Shaping a nanobody against a nucleotidyl transferase domain

Target sequence: MHVDKVLPDELLKPLVSALAPKRVILFGSRARGDAHPDSDWDLLVILDDDAPPERLGWRARHEARKGFHRAVDIVACRESAFRARRDIAGTLPFAADSEGIVVYERE

Starting nanobody: EVQLVESGGGLVQTGGSLRLSCTASGSLSGMHRMGWYRQVPGTQYELVAGISKRGRTNYEDSVKGRFTISRDNAKNTLYLQMNSLKPEDTGMYYCAGTIYGKALRSWGQGTQVTVSS

Computed backbone of the complex, before any changes:
Amino acid sequence: MHVDKVLPDELLKPLVSALAPKRVILFGSRARGDAHPDSDWDLLVILDDDAPPERLGWRARHEARKGFHRAVDIVACRESAFRARRDIAGTLPFAADSEGIVVYERE
Amino acid sequence: EVQLVESGGGLVQTGGSLRLSCTASGSLSGMHRMGWYRQVPGTQYELVAGISKRGRTNYEDSVKGRFTISRDNAKNTLYLQMNSLKPEDTGMYYCAGTIYGKALRSWGQGTQVTVSS
Repeated sequence: MHVDKVLPDELLKPLVSALAPKRVILFGSRARGDAHPDSDWDLLVILDDDAPPERLGWRARHEARKGFHRAVDIVACRESAFRARRDIAGTLPFAADSEGIVVYERE
Repeated sequence: EVQLVESGGGLVQTGGSLRLSCTASGSLSGMHRMGWYRQVPGTQYELVAGISKRGRTNYEDSVKGRFTISRDNAKNTLYLQMNSLKPEDTGMYYCAGTIYGKALRSWGQGTQVTVSS
């Protein structure tokens, strides 16, 4: 019937290219569907457990969002860390598991 | 490609109950986060209840304890059990869902709920 994009391709495609993630999870107000036009894009990027440590760093996240001109918050974690924390209230993995939308999965 | 169809709305007295249903044209097991939203004419949509693929639920504060969201993958159906209804619950209720691994959200056409005093 009616279909909306929940995440701009101009953010998702470069992010996937830069970080080679296993999965990308949108969370926060845009995932819930109660965002206003100025709301941030909140993304949790799930990496393979064997991803190089620098891919978790500030510089990697900066490069992933480079060229996207609206407010975006990107946090990365390894799959094992995500699974370990997704049931612990107050953590980002918990928030992403509770209200998030998987917008990309490799394979 | 996935279509969502709501049903179960109607006119009910204060204190009454309704059960809303949302049937997907595809497999509901392929859907990720799903939810019920409502809109009173002249207002923005508000999330009423959401449910994750792992079954974790979230409710808007004004409906906690009165509404229950659930999903039945065998019947390709999402439910909202609404108890102790109040006039302020009146509105058009929409089902919405996302497909796992896609950046898309599909919406139904809505079902009207009217709660009389």

The target is a polymerase nucleotidyl transferase domain-containing protein from Rhodospirillales. Residues are numbered sequentially along each chain, not by an antibody scheme. All structures and binding effects here are computed, not measured.

The nanobody's CDR3 loop runs along the target's first few residues and a strand spanning Ile101 to Glu105. CDR1 meets that strand and nearby Glu99, while CDR2 faces target Arg86, Asp87, Phe94, Asp97 and Ser98. Each design is compared with the parent sequence, the best so far, and every substitution is in the nanobody.

Do arginine 33 to lysine, serine 52 to threonine and glycine 101 to proline help or hinder? They are predicted to hinder greatly. Lys33 still reaches target Glu99, and Thr52 makes only light contact. Proline has no amide hydrogen, which may explain why Gly101's backbone hydrogen bond to target Val102 disappears.

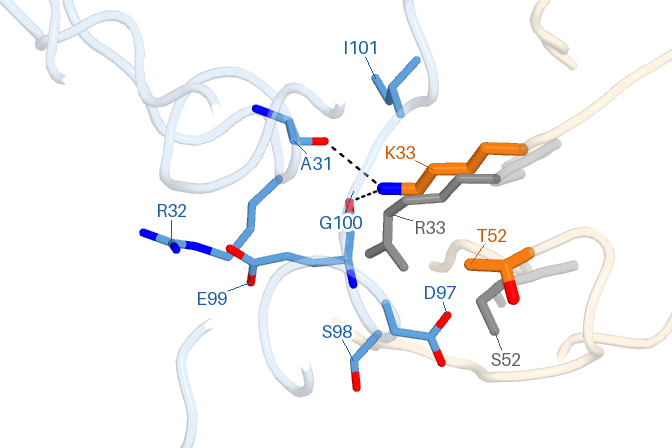
Arginine 33 to lysine and serine 52 to threonine near target Asp97 to Ile101, with old side chains gray, new ones orange and target residues blue. Throughout, dashed lines are the polar contacts of just the one model drawn; the text follows the consensus of the predictions, so the two can differ.

Is binding preserved, improved or reduced after histidine 32 to isoleucine and arginine 105 to methionine? It is sharply reduced in the model. The nanobody loses hydrogen bonds from His32 to the target's Val102 backbone and from Arg105 to its Ala31 backbone. Neither nonpolar side chain can replace them.

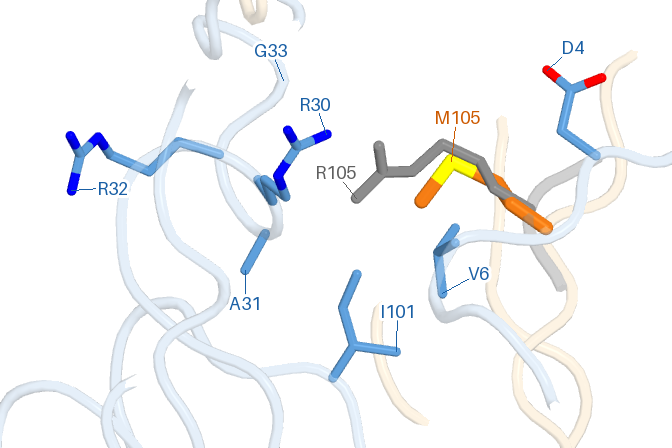
Arginine 105 to methionine near target Asp4, Val6 and Ala31.

Does a design with serine 52 to glycine, arginine 56 to tyrosine and isoleucine 99 to leucine lose affinity? No, it gains predicted affinity and becomes the parent sequence. Tyr56 rests against target Ser98, giving up Arg56's salt bridges to Asp87 and Asp97, which the nanobody's Arg54 still engages. Positions 52 and 99 only graze the target, and the contacts do not clearly explain the gain.

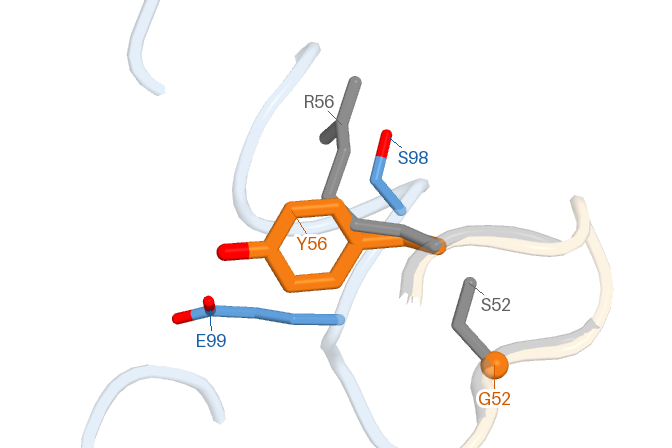
Arginine 56 to tyrosine and serine 52 to glycine near target Ser98 and Glu99, with the old nanobody laid onto the new pose.

What is the expected effect of asparagine 58 to aspartate and leucine 104 to proline? Much weaker binding, with no reliable pose. In the parent sequence, Asn58 touches target Arg32 and Leu104 covers target Val3. Proline may distort the stretch of CDR3 that pairs with the target's backbone.

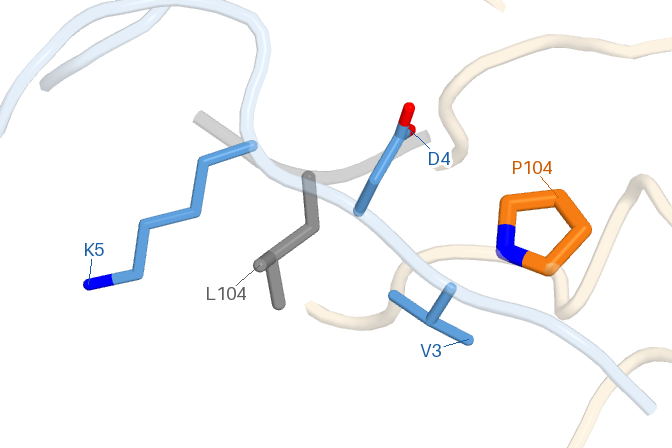
Leucine 104 to proline near target Val3 to Lys5, laid onto the parent's pose.

What is the verdict on arginine 54 to proline and glycine 101 to proline? A major predicted hindrance. Arg54's salt bridges to target Asp87 and Asp97 vanish, as does Gly101's bond to target Val102. The nanobody's Lys53 picks up Asp97, apparently too little to compensate.

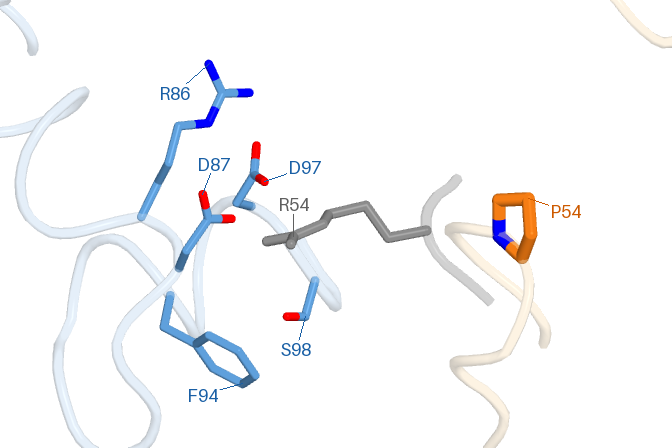
Arginine 54 to proline near target Arg86, Asp87 and Asp97.

How does binding fare with arginine 33 to tyrosine, arginine 54 to methionine and tyrosine 56 to phenylalanine? It is predicted to fall steeply. Phe56 lies against target Phe94 and Ser98, but Tyr33 drops the hydrogen bonds to the target's Ala31 and Glu99 backbones, and uncharged Met54 forms no salt bridges. Nonpolar contact seems a poor trade for these polar links.

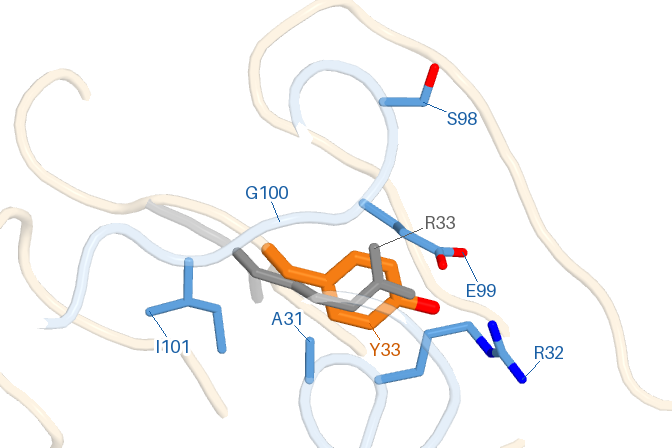
Arginine 33 to tyrosine near target Ala31, Arg32 and Glu99.

Do tyrosine 56 to leucine and tyrosine 100 to arginine cost affinity? Yes, a great deal in the prediction, which finds no convincing pose. Tyr100 both leans on target Val102 and hydrogen-bonds to Glu105, a double role arginine may fill poorly. The ring beside target Ser98 goes too.

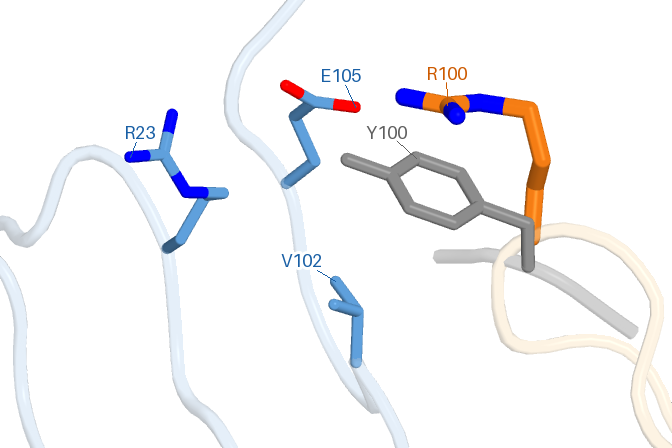
Tyrosine 100 to arginine near target Arg23, Val102 and Glu105, laid onto the parent's pose.

What should we expect from arginine 33 to leucine, asparagine 58 to serine and tyrosine 100 to aspartate? Far weaker predicted binding and an unsettled pose. Leucine cannot supply Arg33's hydrogen bonds, serine has less reach toward target Arg32, and aspartate would bring a negative charge near target Glu105.

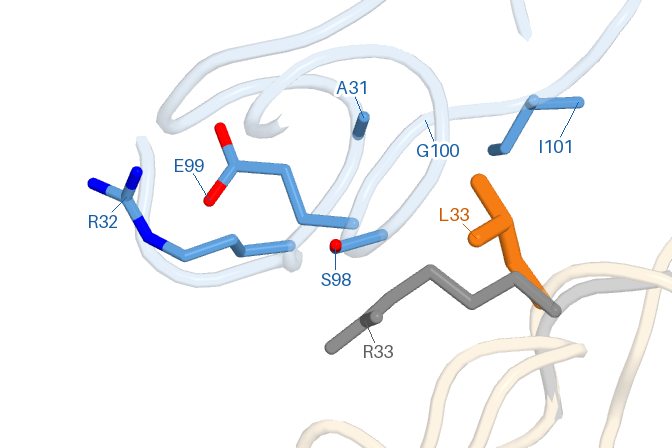
Arginine 33 to leucine near target Ala31, Arg32 and Glu99, laid onto the parent's pose.

Are alanine 103 to serine and serine 106 to glycine a help, a hindrance or neither? A large predicted hindrance, leaving the placement uncertain. The nanobody's Ala103 sits against target Val103, where a hydroxyl may be unwelcome. Ser106 only brushes target His2 and Val3, though glycine could loosen the loop.

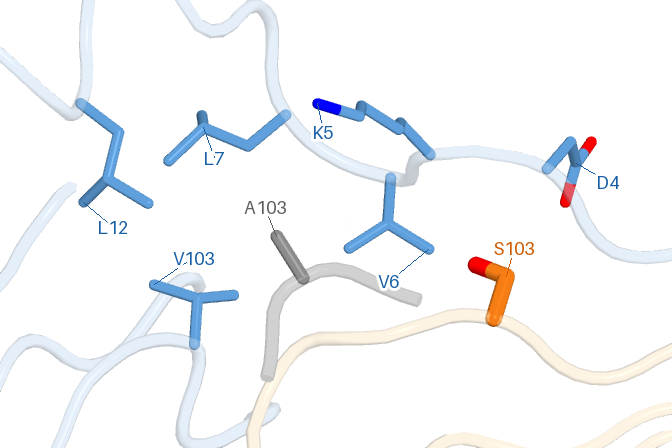
Alanine 103 to serine near target Val6, Leu12 and Val103, laid onto the parent's pose.

Does binding hold up after arginine 33 to glycine and tyrosine 100 to aspartate? No, the model shows a steep drop and no dependable complex. Glycine removes the side chain linking target Ala31, Glu99 and Ile101, and aspartate removes the ring on target Val102. Either loss could be responsible.

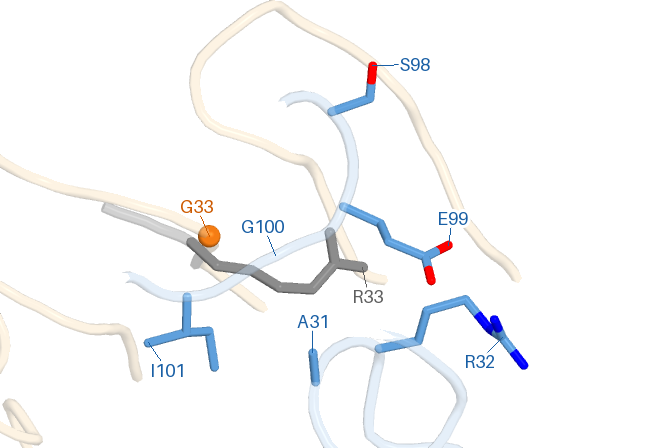
Arginine 33 to glycine near target Ala31, Glu99 and Ile101, laid onto the parent's pose.

Is affinity lost with histidine 32 to leucine, arginine 54 to tyrosine and leucine 104 to glutamate? Yes, heavily by prediction, and no clear pose emerges. His32's fit against target Ile101 and Val102 is altered, the charge facing target Asp87 and Asp97 is removed, and an acid replaces the leucine on nonpolar target Val3.

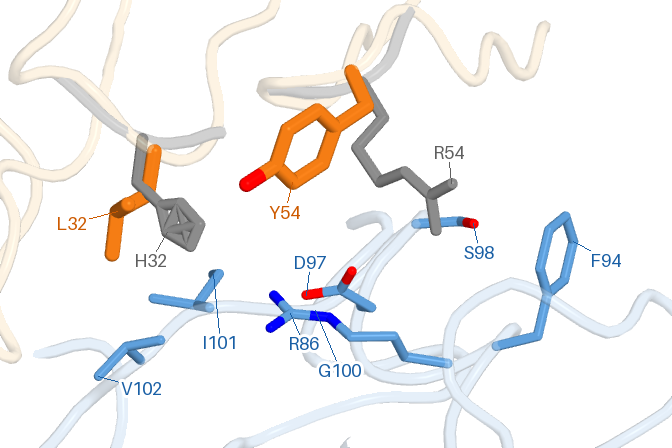
Arginine 54 to tyrosine and histidine 32 to leucine near target Asp97, Ile101 and Val102, laid onto the parent's pose.

What effect do tyrosine 56 to serine, glycine 101 to isoleucine and serine 106 to asparagine have? They are expected to diminish binding greatly. Ser56 hydrogen-bonds to the target's Ser98 backbone, and Asn106 stays peripheral. Ile101 in the nanobody touches target Glu105 but loses the backbone bond to Val102, suggesting that a side chain here disturbs the pairing.

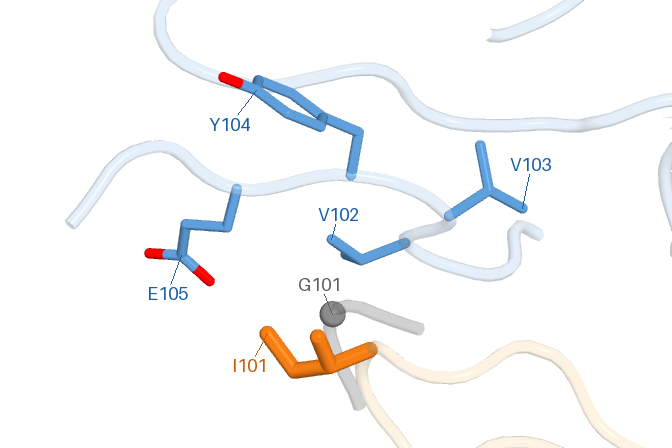
Glycine 101 to isoleucine near target Val102 to Glu105.

Do arginine 33 to glycine, tyrosine 100 to lysine and alanine 103 to proline help? No, predicted binding is far worse, with no trustworthy pose. The side chains that hydrogen-bond to target Glu99 and Glu105 are both replaced, and proline may disrupt Ala103's backbone bond to target Val6.

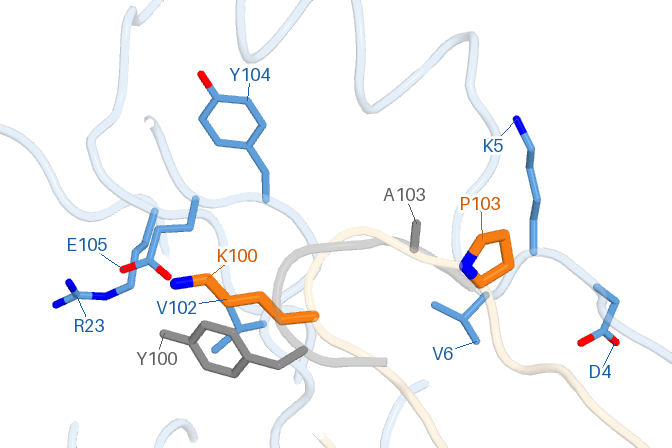
Alanine 103 to proline and tyrosine 100 to lysine near target Val6, Val102 and Glu105, laid onto the parent's pose.

Is binding kept after histidine 32 to threonine, glycine 101 to tyrosine and serine 106 to phenylalanine? It is much reduced in the model. Phe106 gains contact with target Val3, but Thr32 retains only a faint touch on target Ile101. Tyr101, like proline and isoleucine before it, loses the backbone bond to target Val102.

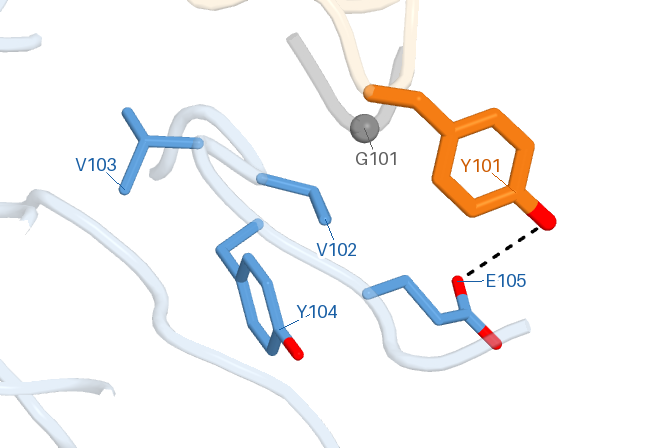
Glycine 101 to tyrosine near target Val102 to Glu105.

Does affinity suffer from leucine 99 to isoleucine and alanine 103 to proline? Yes, the predicted loss is large and the pose unresolved. Isoleucine merely restores the starting residue at a position that skims target Val102. The likelier cause is proline, where the backbone had bonded to target Val6.

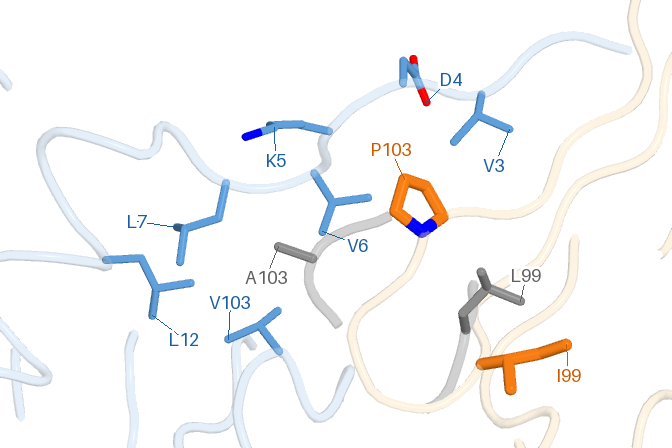
Alanine 103 to proline and leucine 99 to isoleucine near target Val3 to Leu7, laid onto the parent's pose.

What follows from histidine 32 to leucine and lysine 102 to methionine? Binding is expected to weaken severely, with no firm placement. Lys102 has little contact with the target, so suspicion falls on losing His32's ring against target Ile101 and Val102, although an effect on loop shape remains possible.

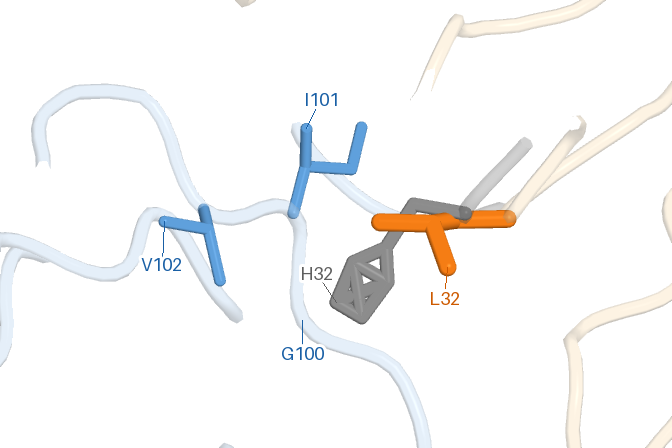
Histidine 32 to leucine near target Gly100 to Val102.

Are leucine 99 to tyrosine and tyrosine 100 to aspartate useful? They are a severe predicted hindrance, and the model settles on no pose. Aspartate again replaces the ring on target Val102 and may repel Glu105, while the bulkier Tyr99 could crowd the loop.

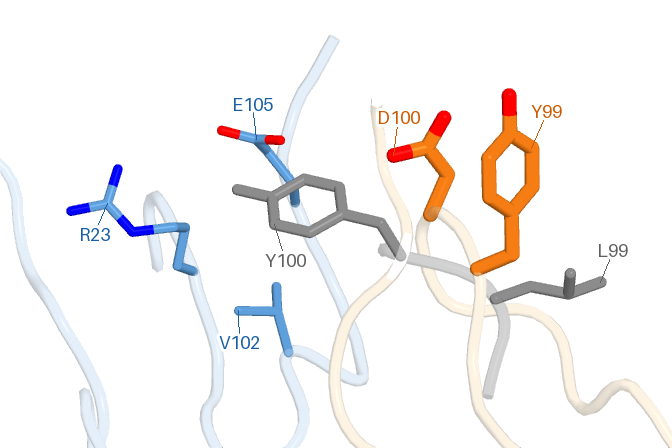
Tyrosine 100 to aspartate and leucine 99 to tyrosine near target Val102 and Glu105, laid onto the parent's pose.

Is binding preserved, improved or reduced after alanine 103 to valine and serine 106 to phenylalanine? It is predicted to improve, and both substitutions are kept. The new valine holds the backbone bond to target Val6 and the contact with target Val103, and also reaches target Lys5. Phe106 settles against target Val3. Added nonpolar contact plausibly explains the gain, though neither substitution is tested alone.

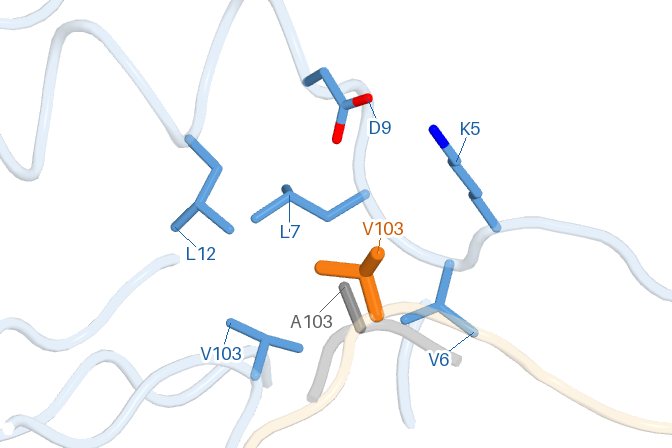
Alanine 103 to valine near target Lys5, Val6, Leu12 and Val103.

That design is the best overall, with a confidently modelled interface and better predicted binding than the start. It carries Gly52, Tyr56, Leu99, Val103 and Phe106.

Final nanobody: EVQLVESGGGLVQTGGSLRLSCTASGSLSGMHRMGWYRQVPGTQYELVAGIGKRGYTNYEDSVKGRFTISRDNAKNTLYLQMNSLKPEDTGMYYCAGTLYGKVLRFWGQGTQVTVSS

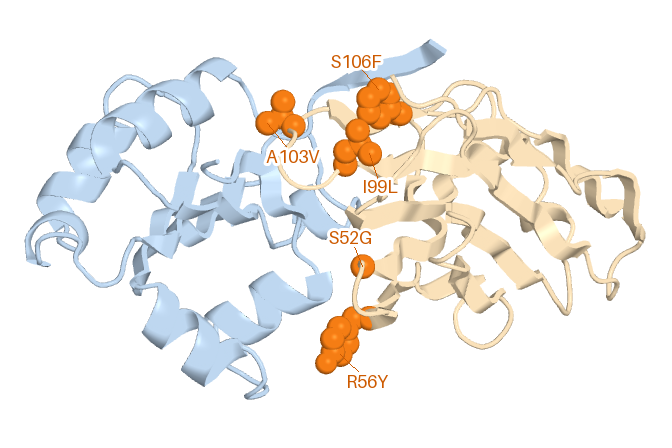
The final complex, with the target pale blue, the nanobody pale orange and side chains that differ from the start as orange spheres.

The predictions favor a CDR3 that pairs backbone to backbone with this target: nanobody positions 101, 103, 105 and 107 bond to target Val102, Val6, Asp4 and His2, respectively. Glycine suits position 101, and nonpolar side chains at 103, 104 and 106 cover target Val103, Lys5 and Val3. Tyr100 supplies a ring for target Val102 and a hydrogen bond for Glu105, while Arg105 and Trp107 engage target Asp4.

Elsewhere, the models favor His32 against target Ile101 and Val102, Arg33 donating hydrogen bonds to the target's Ala31 and Glu99 backbones, positively charged Arg54 at target Asp87 and Asp97, and Tyr56 beside target Phe94 and Ser98. They argue against proline in the paired stretch of CDR3, bulk at 101, charge at 100, and replacing His32, Arg33 or Arg54. Since every design combines substitutions, these preferences are inferred from patterns rather than isolated effects.